Client: How does an antibody grip a surface that mixes greasy tryptophans with water-loving carboxylates? My target is a DUF5348 domain-containing protein.

Target: MKIKFKSEYHMNEFAGINLGWSSHNKDLTLRYGMNPFEVEVDVTGWWWDTVDGDFTIHKAGEGIYFEIVVAS

Starting Fv: VH: EVQLVESGAEVKKPGSSVKVSCKASGYIFTHRYIHWVRQAPGQGLEWMGGIFAKYGSTYYAQKFQGRVTITADESTSTAYMELSSLRSEDTAVYYCARGNPRVFSQLDVWGQGTTVTVSS VL: QSALTQPASVSGSLGQSVTISCTGTSSDVGHLTDVSWYQQHPGKAPNLMIYEEYRALGVSNRFSGSKSGNTASLTISGLQAEDEADYYCSSLAGIYNVVFGGGTKLTVL

Computed backbone of the complex, before any changes:
């Protein structure tokens, strides 16, 4: 499944989550920017794991910053 | 399928050490923590520590600091827990469990457990 | 430092509801952070059921989690025989430390 940030505003808001605690979300935004990227739902159903294995997104809490990219 | 498979049961004498292995499969080993949790007979769960294999970062419960060593081998996707200076109260089932990089305390997949018996 | 206190046992009849509590005894900022609930049947490894109010994939909607103040609660409605098990809560303690509650044995009457 491919997702992307809804807007630069949403990307910047997401990057600020865990600031000072972890650079995870900031590093994710630097990796993909506004470009689509692939994720898979994890075994719990709570997380989107990036296919490259580097990042994990909380579906319920952080999913609002992304939209699903529908193939034409 | 994500799986954690632990090494077999151990019988040890007081004062010795035990090293339990935990082989991971079905996911990218360096993406997740591996935690170690033990359970003495008839008792509750007790967190011992964990490792994040990507950086080799280790974390230990204060109770076990100095007696437990947690390591990982990325090339074999295997984590290890070594407990030294064993006592009879260390008799327990030792579990490995997969953690989460966003929620440190979330242990979503567990090994089958390794029974360690410490007796004279 | 923080301990999580659970009742040692709870019981309920088939079809009824039970609630298992998990209370943090520490005054630390962020106590009961990232609360999870695990189910353990005899001779089996624990199974992650709930994170905060969210159910893991495949967990029945009869199970629900909630939190208020320093107490988290697991509620099991429509109690079934298979729900008889030990239940553990967990919380993040500090930044890189995990604490489990003492466990609660659920008996289905």
């Amino acid at each position: 499944m491919k997702i992307k940030f809804k807007s630069e505003y949403h990307m910047n808001e997401f990057a600020g989550i865990n600031l000072g605690w972890s650079s995870h979300n900031k590093d994710l935004t630097l990796r993909y920017g506004m470009n689509p990227f692939e994720v898979e739902v994890d075994v719990t159903g709570w997380w989107w794991d990036t296919v490259d294995g580097d990042f994990t997104i909380h579906k319920a809490g952080e999913g609002i910053y992304f939209e699903i990219v529908v193939a034409s | 399928e994500v799986q954690l498979v632990e090494s077999g049961a151990e019988v040890k004498k007081p004062g010795s050490s035990v090293k339990v292995s935990c082989k991971a499969s079905g996911y990218i080993f360096t993406h997740r923590y591996i935690h170690w949790v033990r359970q003495a007979p008839g008792q509750g769960l007790e967190w011992m520590g964990g490792i994040f294999a990507k950086y080799g970062s280790t974390y230990y419960a204060q109770k076990f600091q100095g007696r437990v060593t947690i390591t990982a081998d990325e090339s074999t996707s295997t984590a290890y827990m070594e407990l030294s200076s064993l006592r009879s109260e260390d008799t327990a089932v030792y579990y490995c469990a997969r953690g989460n990089p966003r929620v440190f305390s979330q242990l979503d997949v567990w090994g089958q457990g390794t029974t360690v018996t410490v007796s004279s | 430092q923080s301990a999580l206190t659970q009742p040692a046992s709870v019981s309920g009849s088939l079809g009824q509801s039970v609630t298992i509590s998990c209370t943090g005894t520490s005054s630390d900022v962020g106590h009961l952070t990232d609360v999870s609930w695990y189910q353990q049947h005899p001779g089996k490894a624990p199974n992650l059921m709930i994170y905060e109010e969210y159910r893991a994939l495949g967990v029945s909607n009869r199970f629900s989690g909630s939190k208020s103040g320093n107490t988290a609660s697991l509620t099991i409605s429509g109690l079934q025989a298979e729900d008889e098990a030990d239940y553990y809560c967990s919380s993040l303690a500090g930044i890189y430390n995990v604490v489990f509650g003492g466990g609660t044995k659920l008996t289905v009457l």

Consultant: It has to cover the rings without stranding the charges. Every structure and binding outcome here comes from prediction, not measurement. Numbering is sequential along each chain; binder residues are marked heavy or light, and the rest are the target's.

Client: Heavy V103 touches W47, and light Y51 touches W46. Does heavy V103I with light Y51F weaken binding, as my colleague thinks?

Consultant: No, predicted binding is stronger, so this mutant becomes the parent, the base for further swaps. Both residues keep their tryptophans and reach L19, while heavy R98 gains a salt bridge to D42. Fuller packing may help, but neither swap alone gets credit.

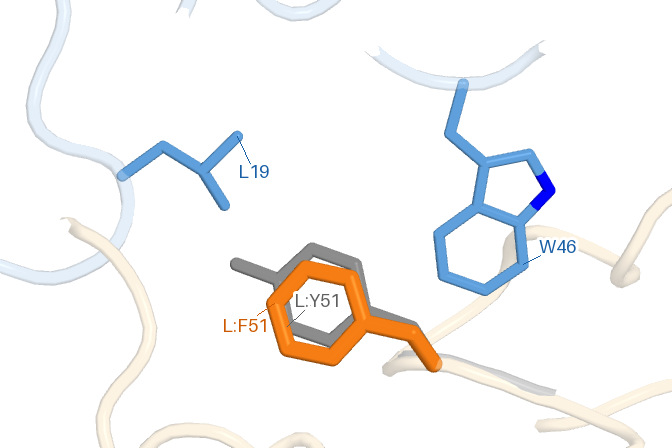
Light Y51F near L19 and W46, the old binder overlaid on the new pose, with the old side chain gray, the new orange and target residues blue. Each close-up shows one of several predicted models, with close polar atoms joined by dashes; only those that persist from model to model count as bonds in the text.

Client: Heavy N100 grazes W47 and T56. Is heavy N100Y better, worse or equivalent?

Consultant: Far worse, by prediction. No reliable pose emerges; perhaps the ring lacks room.

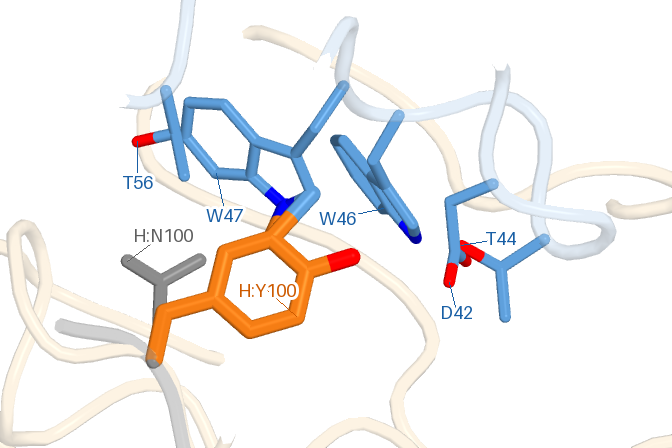
Heavy N100Y with W46, W47 and T56.

Client: Light L57 rests on T44. Should I worry about light L57M?

Consultant: No, modelled binding hardly changes, and the parent stays. Methionine touches T44 too, apparently adding nothing.

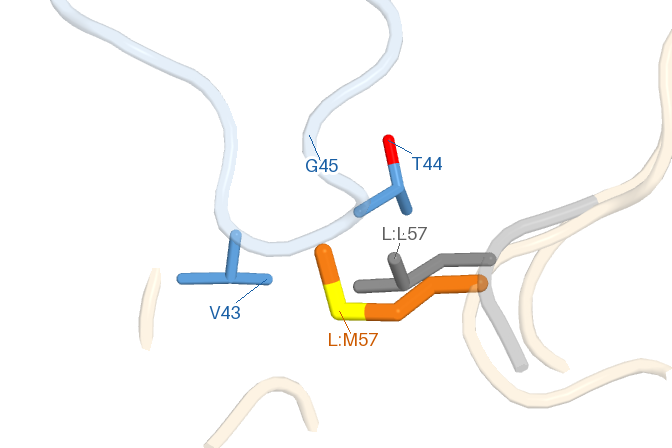
Light L57M with V43, T44 and G45.

Client: Heavy K54 pairs with D54; heavy R102 pairs with E62 and contacts H24, N25 and T56. Would heavy K54E plus heavy R102T make the complex more or less stable?

Consultant: Much less stable, as computed, with no trustworthy pose. Glutamate may repel D54, and threonine may fall short of arginine's partners; either could be responsible.

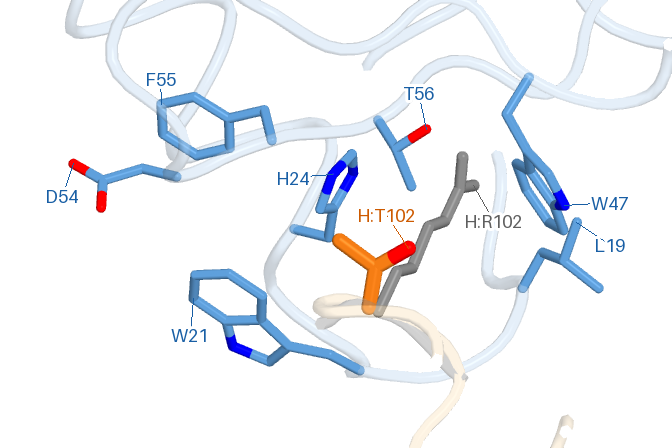
Heavy R102T overlaid on the parent's pose, with W21, H24 and T56.

Client: Heavy R32 forms salt bridges with D42 and D49, and light L57 touches T44. How does heavy R32Y with light L57S look?

Consultant: Poor; predicted binding deteriorates sharply. The pose is uncertain, so lost charge pairing is only a suspect.

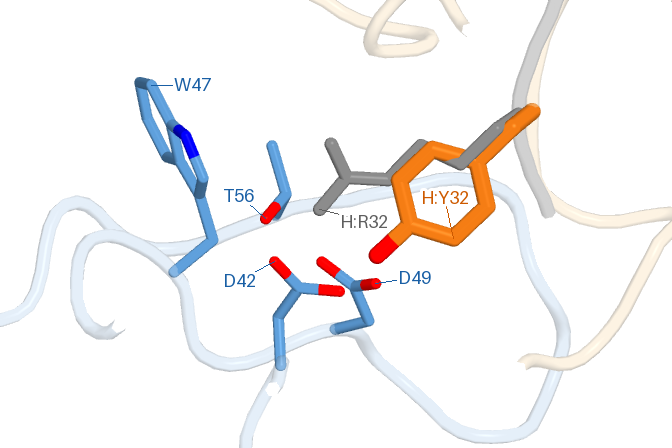
Heavy R32Y overlaid on the parent's pose, with D42, W47 and D49.

Client: Heavy R102 reaches L19 and W21 as well as H24, N25, T56 and E62. Might heavy R102K bind more poorly?

Consultant: No, it is expected to bind better, and becomes the parent. Lysine gives up L19 and W21 but keeps the others, including the E62 salt bridge. Heavy N100 and heavy P101 settle against W47 and T56 respectively, suggesting that the smaller tip lets the loop seat better.

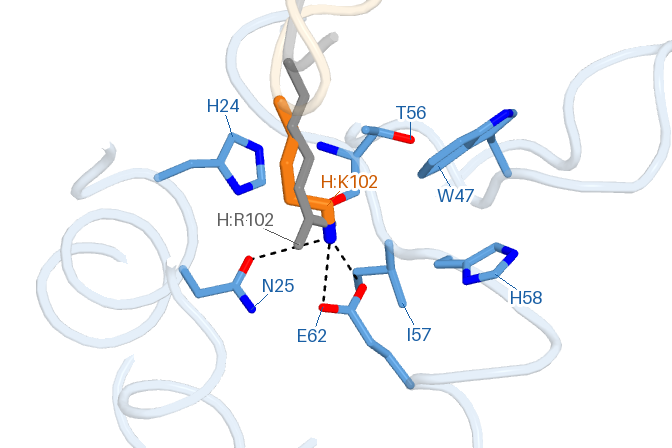
Heavy R102K with H24, N25, T56 and E62.

Client: My colleague expects weaker binding from heavy R32Y alone, which replaces the partner of D42 and D49. Do you agree?

Consultant: Yes, the prediction is worse. Tyrosine hydrogen-bonds to both acids and touches W47, but a neutral hydroxyl probably cannot offset their charge as arginine does.

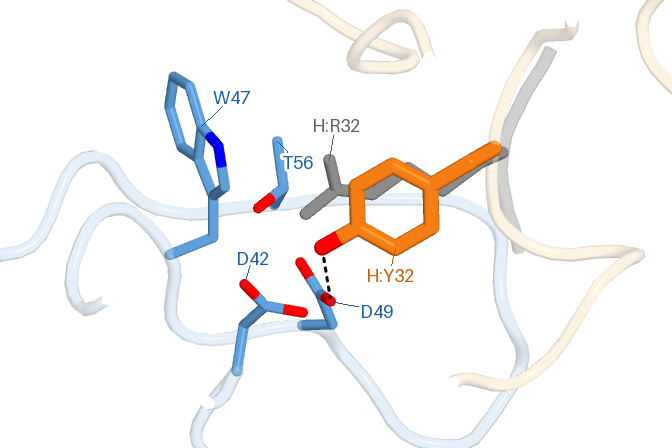
Heavy R32Y with D42, W47 and D49.

Client: Light L57 now only skims V43, T44 and W46. How do you rate light L57P?

Consultant: Equivalent in predicted binding, so the parent stays. Proline lies against W46 without evident benefit.

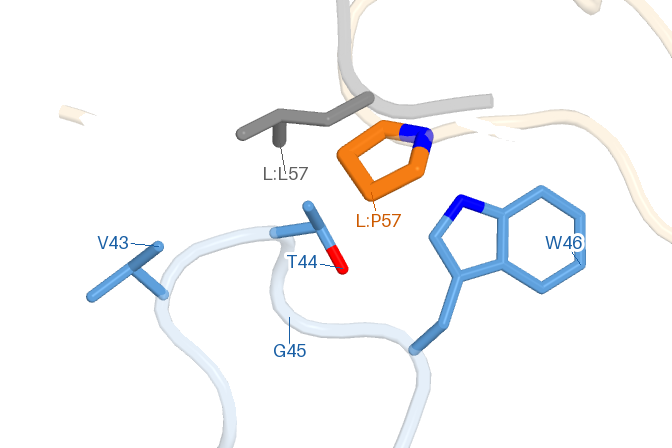
Light L57P with T44, G45 and W46.

Client: Light T33 touches W21, light F51 touches W46 and H58, and light L57 remains loose. Should light T33I, F51Y and L57P together worry me?

Consultant: No, computed binding improves, and all three carry forward. Light I33 and Y51 keep those partners, and light P57 covers G45 and W46. Isoleucine plausibly suits the W21 ring better than polar threonine, though that swap is not isolated.

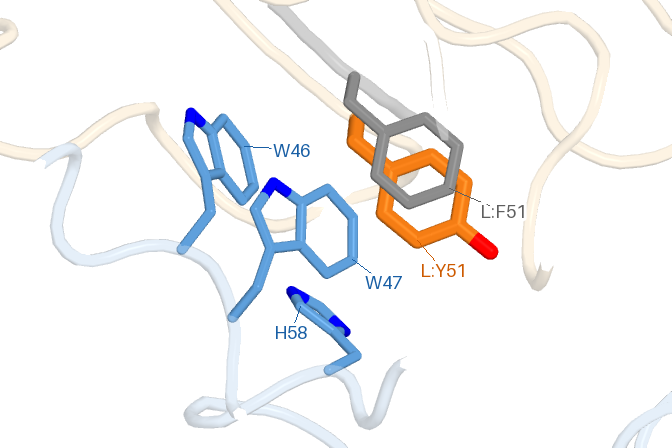
Light F51Y with W46, W47 and H58.

Client: Heavy P101 sits against D54, F55 and T56, and light Y54 against H58, A60 and G61. Would heavy P101R with light Y54I raise or lower the complex's stability?

Consultant: Lower it, by prediction. Arginine pairs with D54 but loses proline's packing, and isoleucine retains only H58. The salt bridge seemingly cannot repay the lost fit.

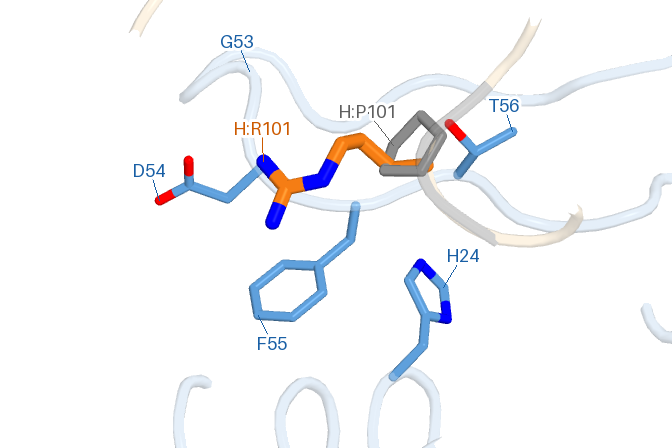
Heavy P101R with D54, F55 and T56.

Client: Heavy Y55 hydrogen-bonds to D54, and heavy K102 pairs with E62. How does heavy Y55F plus heavy K102N look?

Consultant: Unremarkable: modelled binding is similar, and the parent stands. Phenylalanine nearly loses D54, while asparagine hydrogen-bonds to H24, T56 and E62, perhaps substituting for the salt bridge.

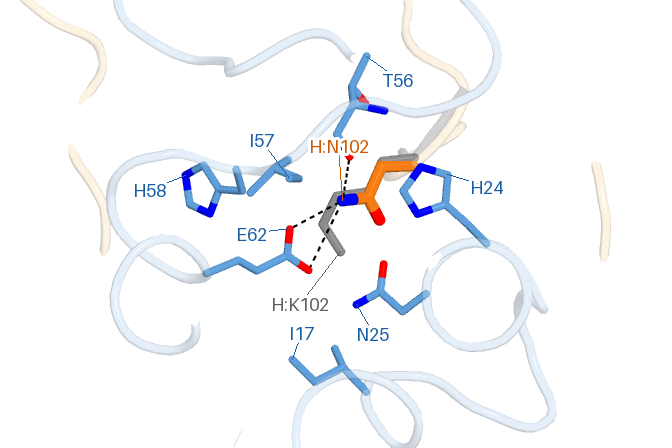
Heavy K102N with H24, T56 and E62.

Client: Heavy Q106 leans on W47. Might heavy Q106I weaken binding?

Consultant: No, better binding is expected, making this the parent. Isoleucine also leans on W47, and no new contact explains the gain. The glutamine has already lost its starting hydrogen bond to W47, so a nonpolar group may be cheaper to bury there.

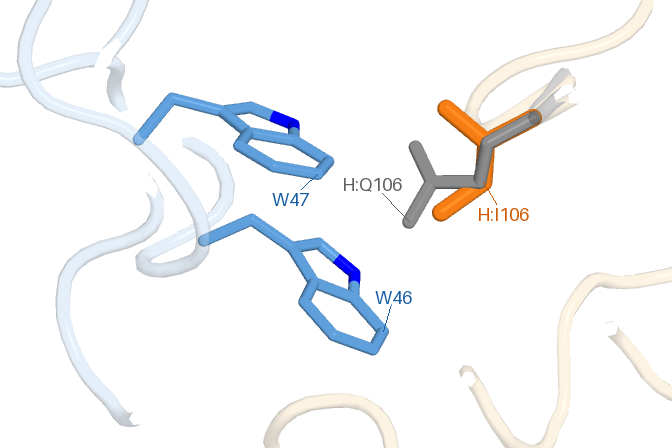
Heavy Q106I with W46 and W47.

Client: Heavy H31 touches G53; heavy K102 touches H24, T56, H58 and E62; light Y54 touches H58, A60 and G61. Is my colleague right that combining heavy H31Q, heavy K102Y and light Y54F weakens binding?

Consultant: Yes, as predicted. Heavy Q31 and light F54 keep their partners. Heavy Y102 hydrogen-bonds to N18, N25 and E62, but the salt bridge goes, as does light D34's bond to N18. The ring may disturb its neighbors, though the swaps cannot be separated.

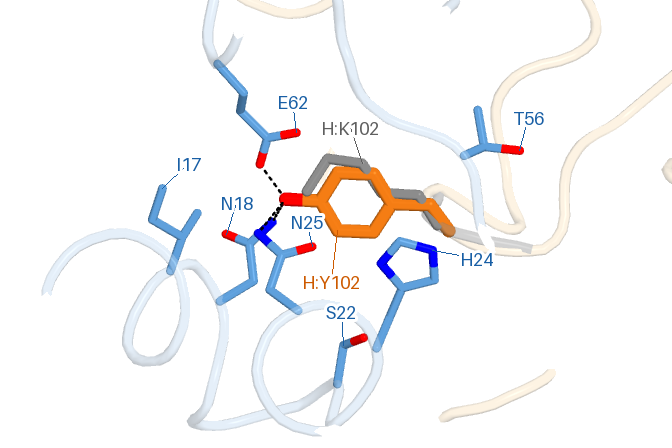
Heavy K102Y with N18, H24, N25 and E62.

Client: Heavy K102 pairs with E62, heavy D108 hydrogen-bonds to W47 near D42, and light I33 touches W21. Evaluate heavy K102N, heavy D108E and light I33Y together.

Consultant: Computed to be equivalent, so none is kept. Asparagine again bonds to H24, T56 and E62, glutamate retains the W47 bond, and tyrosine covers N18 and W21. These look like even trades, though opposing effects could cancel.

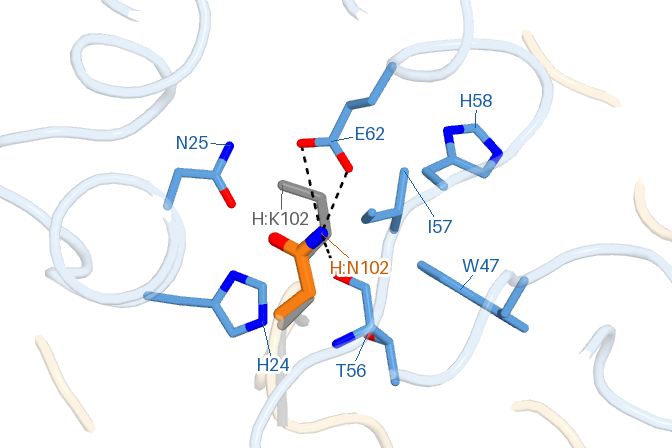
Heavy K102N with H24, T56, H58 and E62.

Client: Heavy Y27 just brushes D42. Should I fear for binding with heavy Y27R?

Consultant: Yes, it is predicted to worsen. Arginine gains a salt bridge to E40, so the contacts leave the decline unexplained.

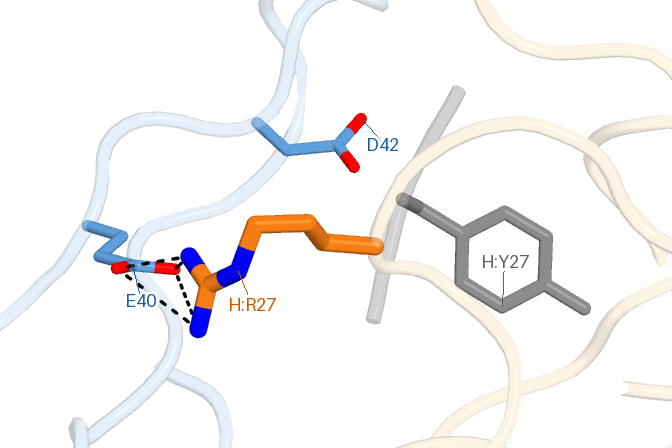
Heavy Y27R with E40 and D42.

Client: Heavy I103 rests on W47, and light A56 on W46. With heavy I103W and light A56Y, is the complex more or less stable?

Consultant: Far less stable, as modelled. Both rings keep those partners, and heavy W103 adds H58 and E62, but heavy K102 loses H58 and light P57 loses G45. Crowding by either ring is plausible.

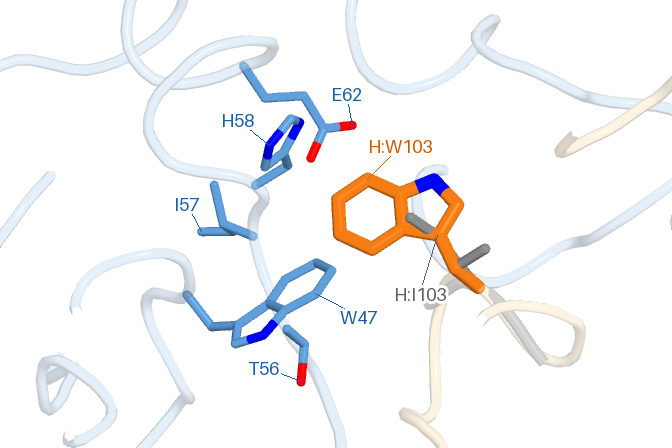
Heavy I103W with W47, H58 and E62.

Client: Which design comes out best?

Consultant: The parent carrying heavy R102K, V103I and Q106I, plus light T33I and L57P, with light Y51 restored. It is predicted to bind far better than the start, with a confidently modelled interface.

Final Fv: VH: EVQLVESGAEVKKPGSSVKVSCKASGYIFTHRYIHWVRQAPGQGLEWMGGIFAKYGSTYYAQKFQGRVTITADESTSTAYMELSSLRSEDTAVYYCARGNPKIFSILDVWGQGTTVTVSS VL: QSALTQPASVSGSLGQSVTISCTGTSSDVGHLIDVSWYQQHPGKAPNLMIYEEYRAPGVSNRFSGSKSGNTASLTISGLQAEDEADYYCSSLAGIYNVVFGGGTKLTVL

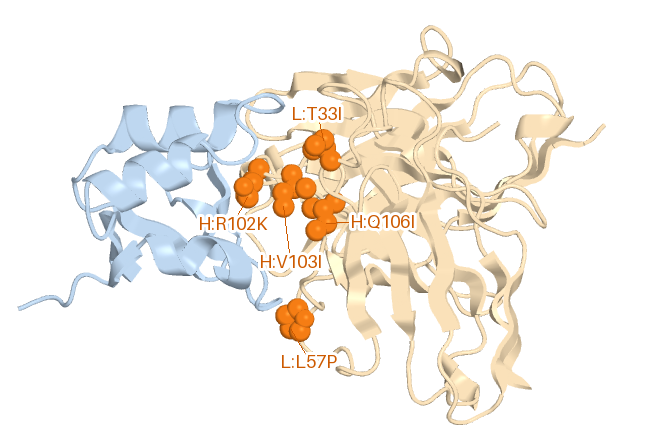
The final complex, target pale blue and binder pale orange, with side chains that differ from the start as orange spheres.

Client: So what does this target want?

Consultant: The predictions favor positive charges facing its acids: heavy R32 at D42 and D49 most clearly, alongside heavy R98 at D42 and heavy K54 at D54. Facing E62, heavy 102 prefers lysine to arginine, with asparagine tolerated in combinations.

Around the tryptophans, they favor moderate nonpolar side chains: heavy I103 and I106 on W47, light I33 on W21, and light A56 and P57 beside light Y51 on W46, although light 57 is permissive. Of these, only heavy I106 shows a gain by itself.

They disfavor tyrosine at heavy 32 or 100 and, judging from combined swaps, extra rings at heavy 102, heavy 103 or light 56. Nor do they reward every added salt bridge: the mutants with arginine at heavy 27 or 101 gain that pairing and still fare worse.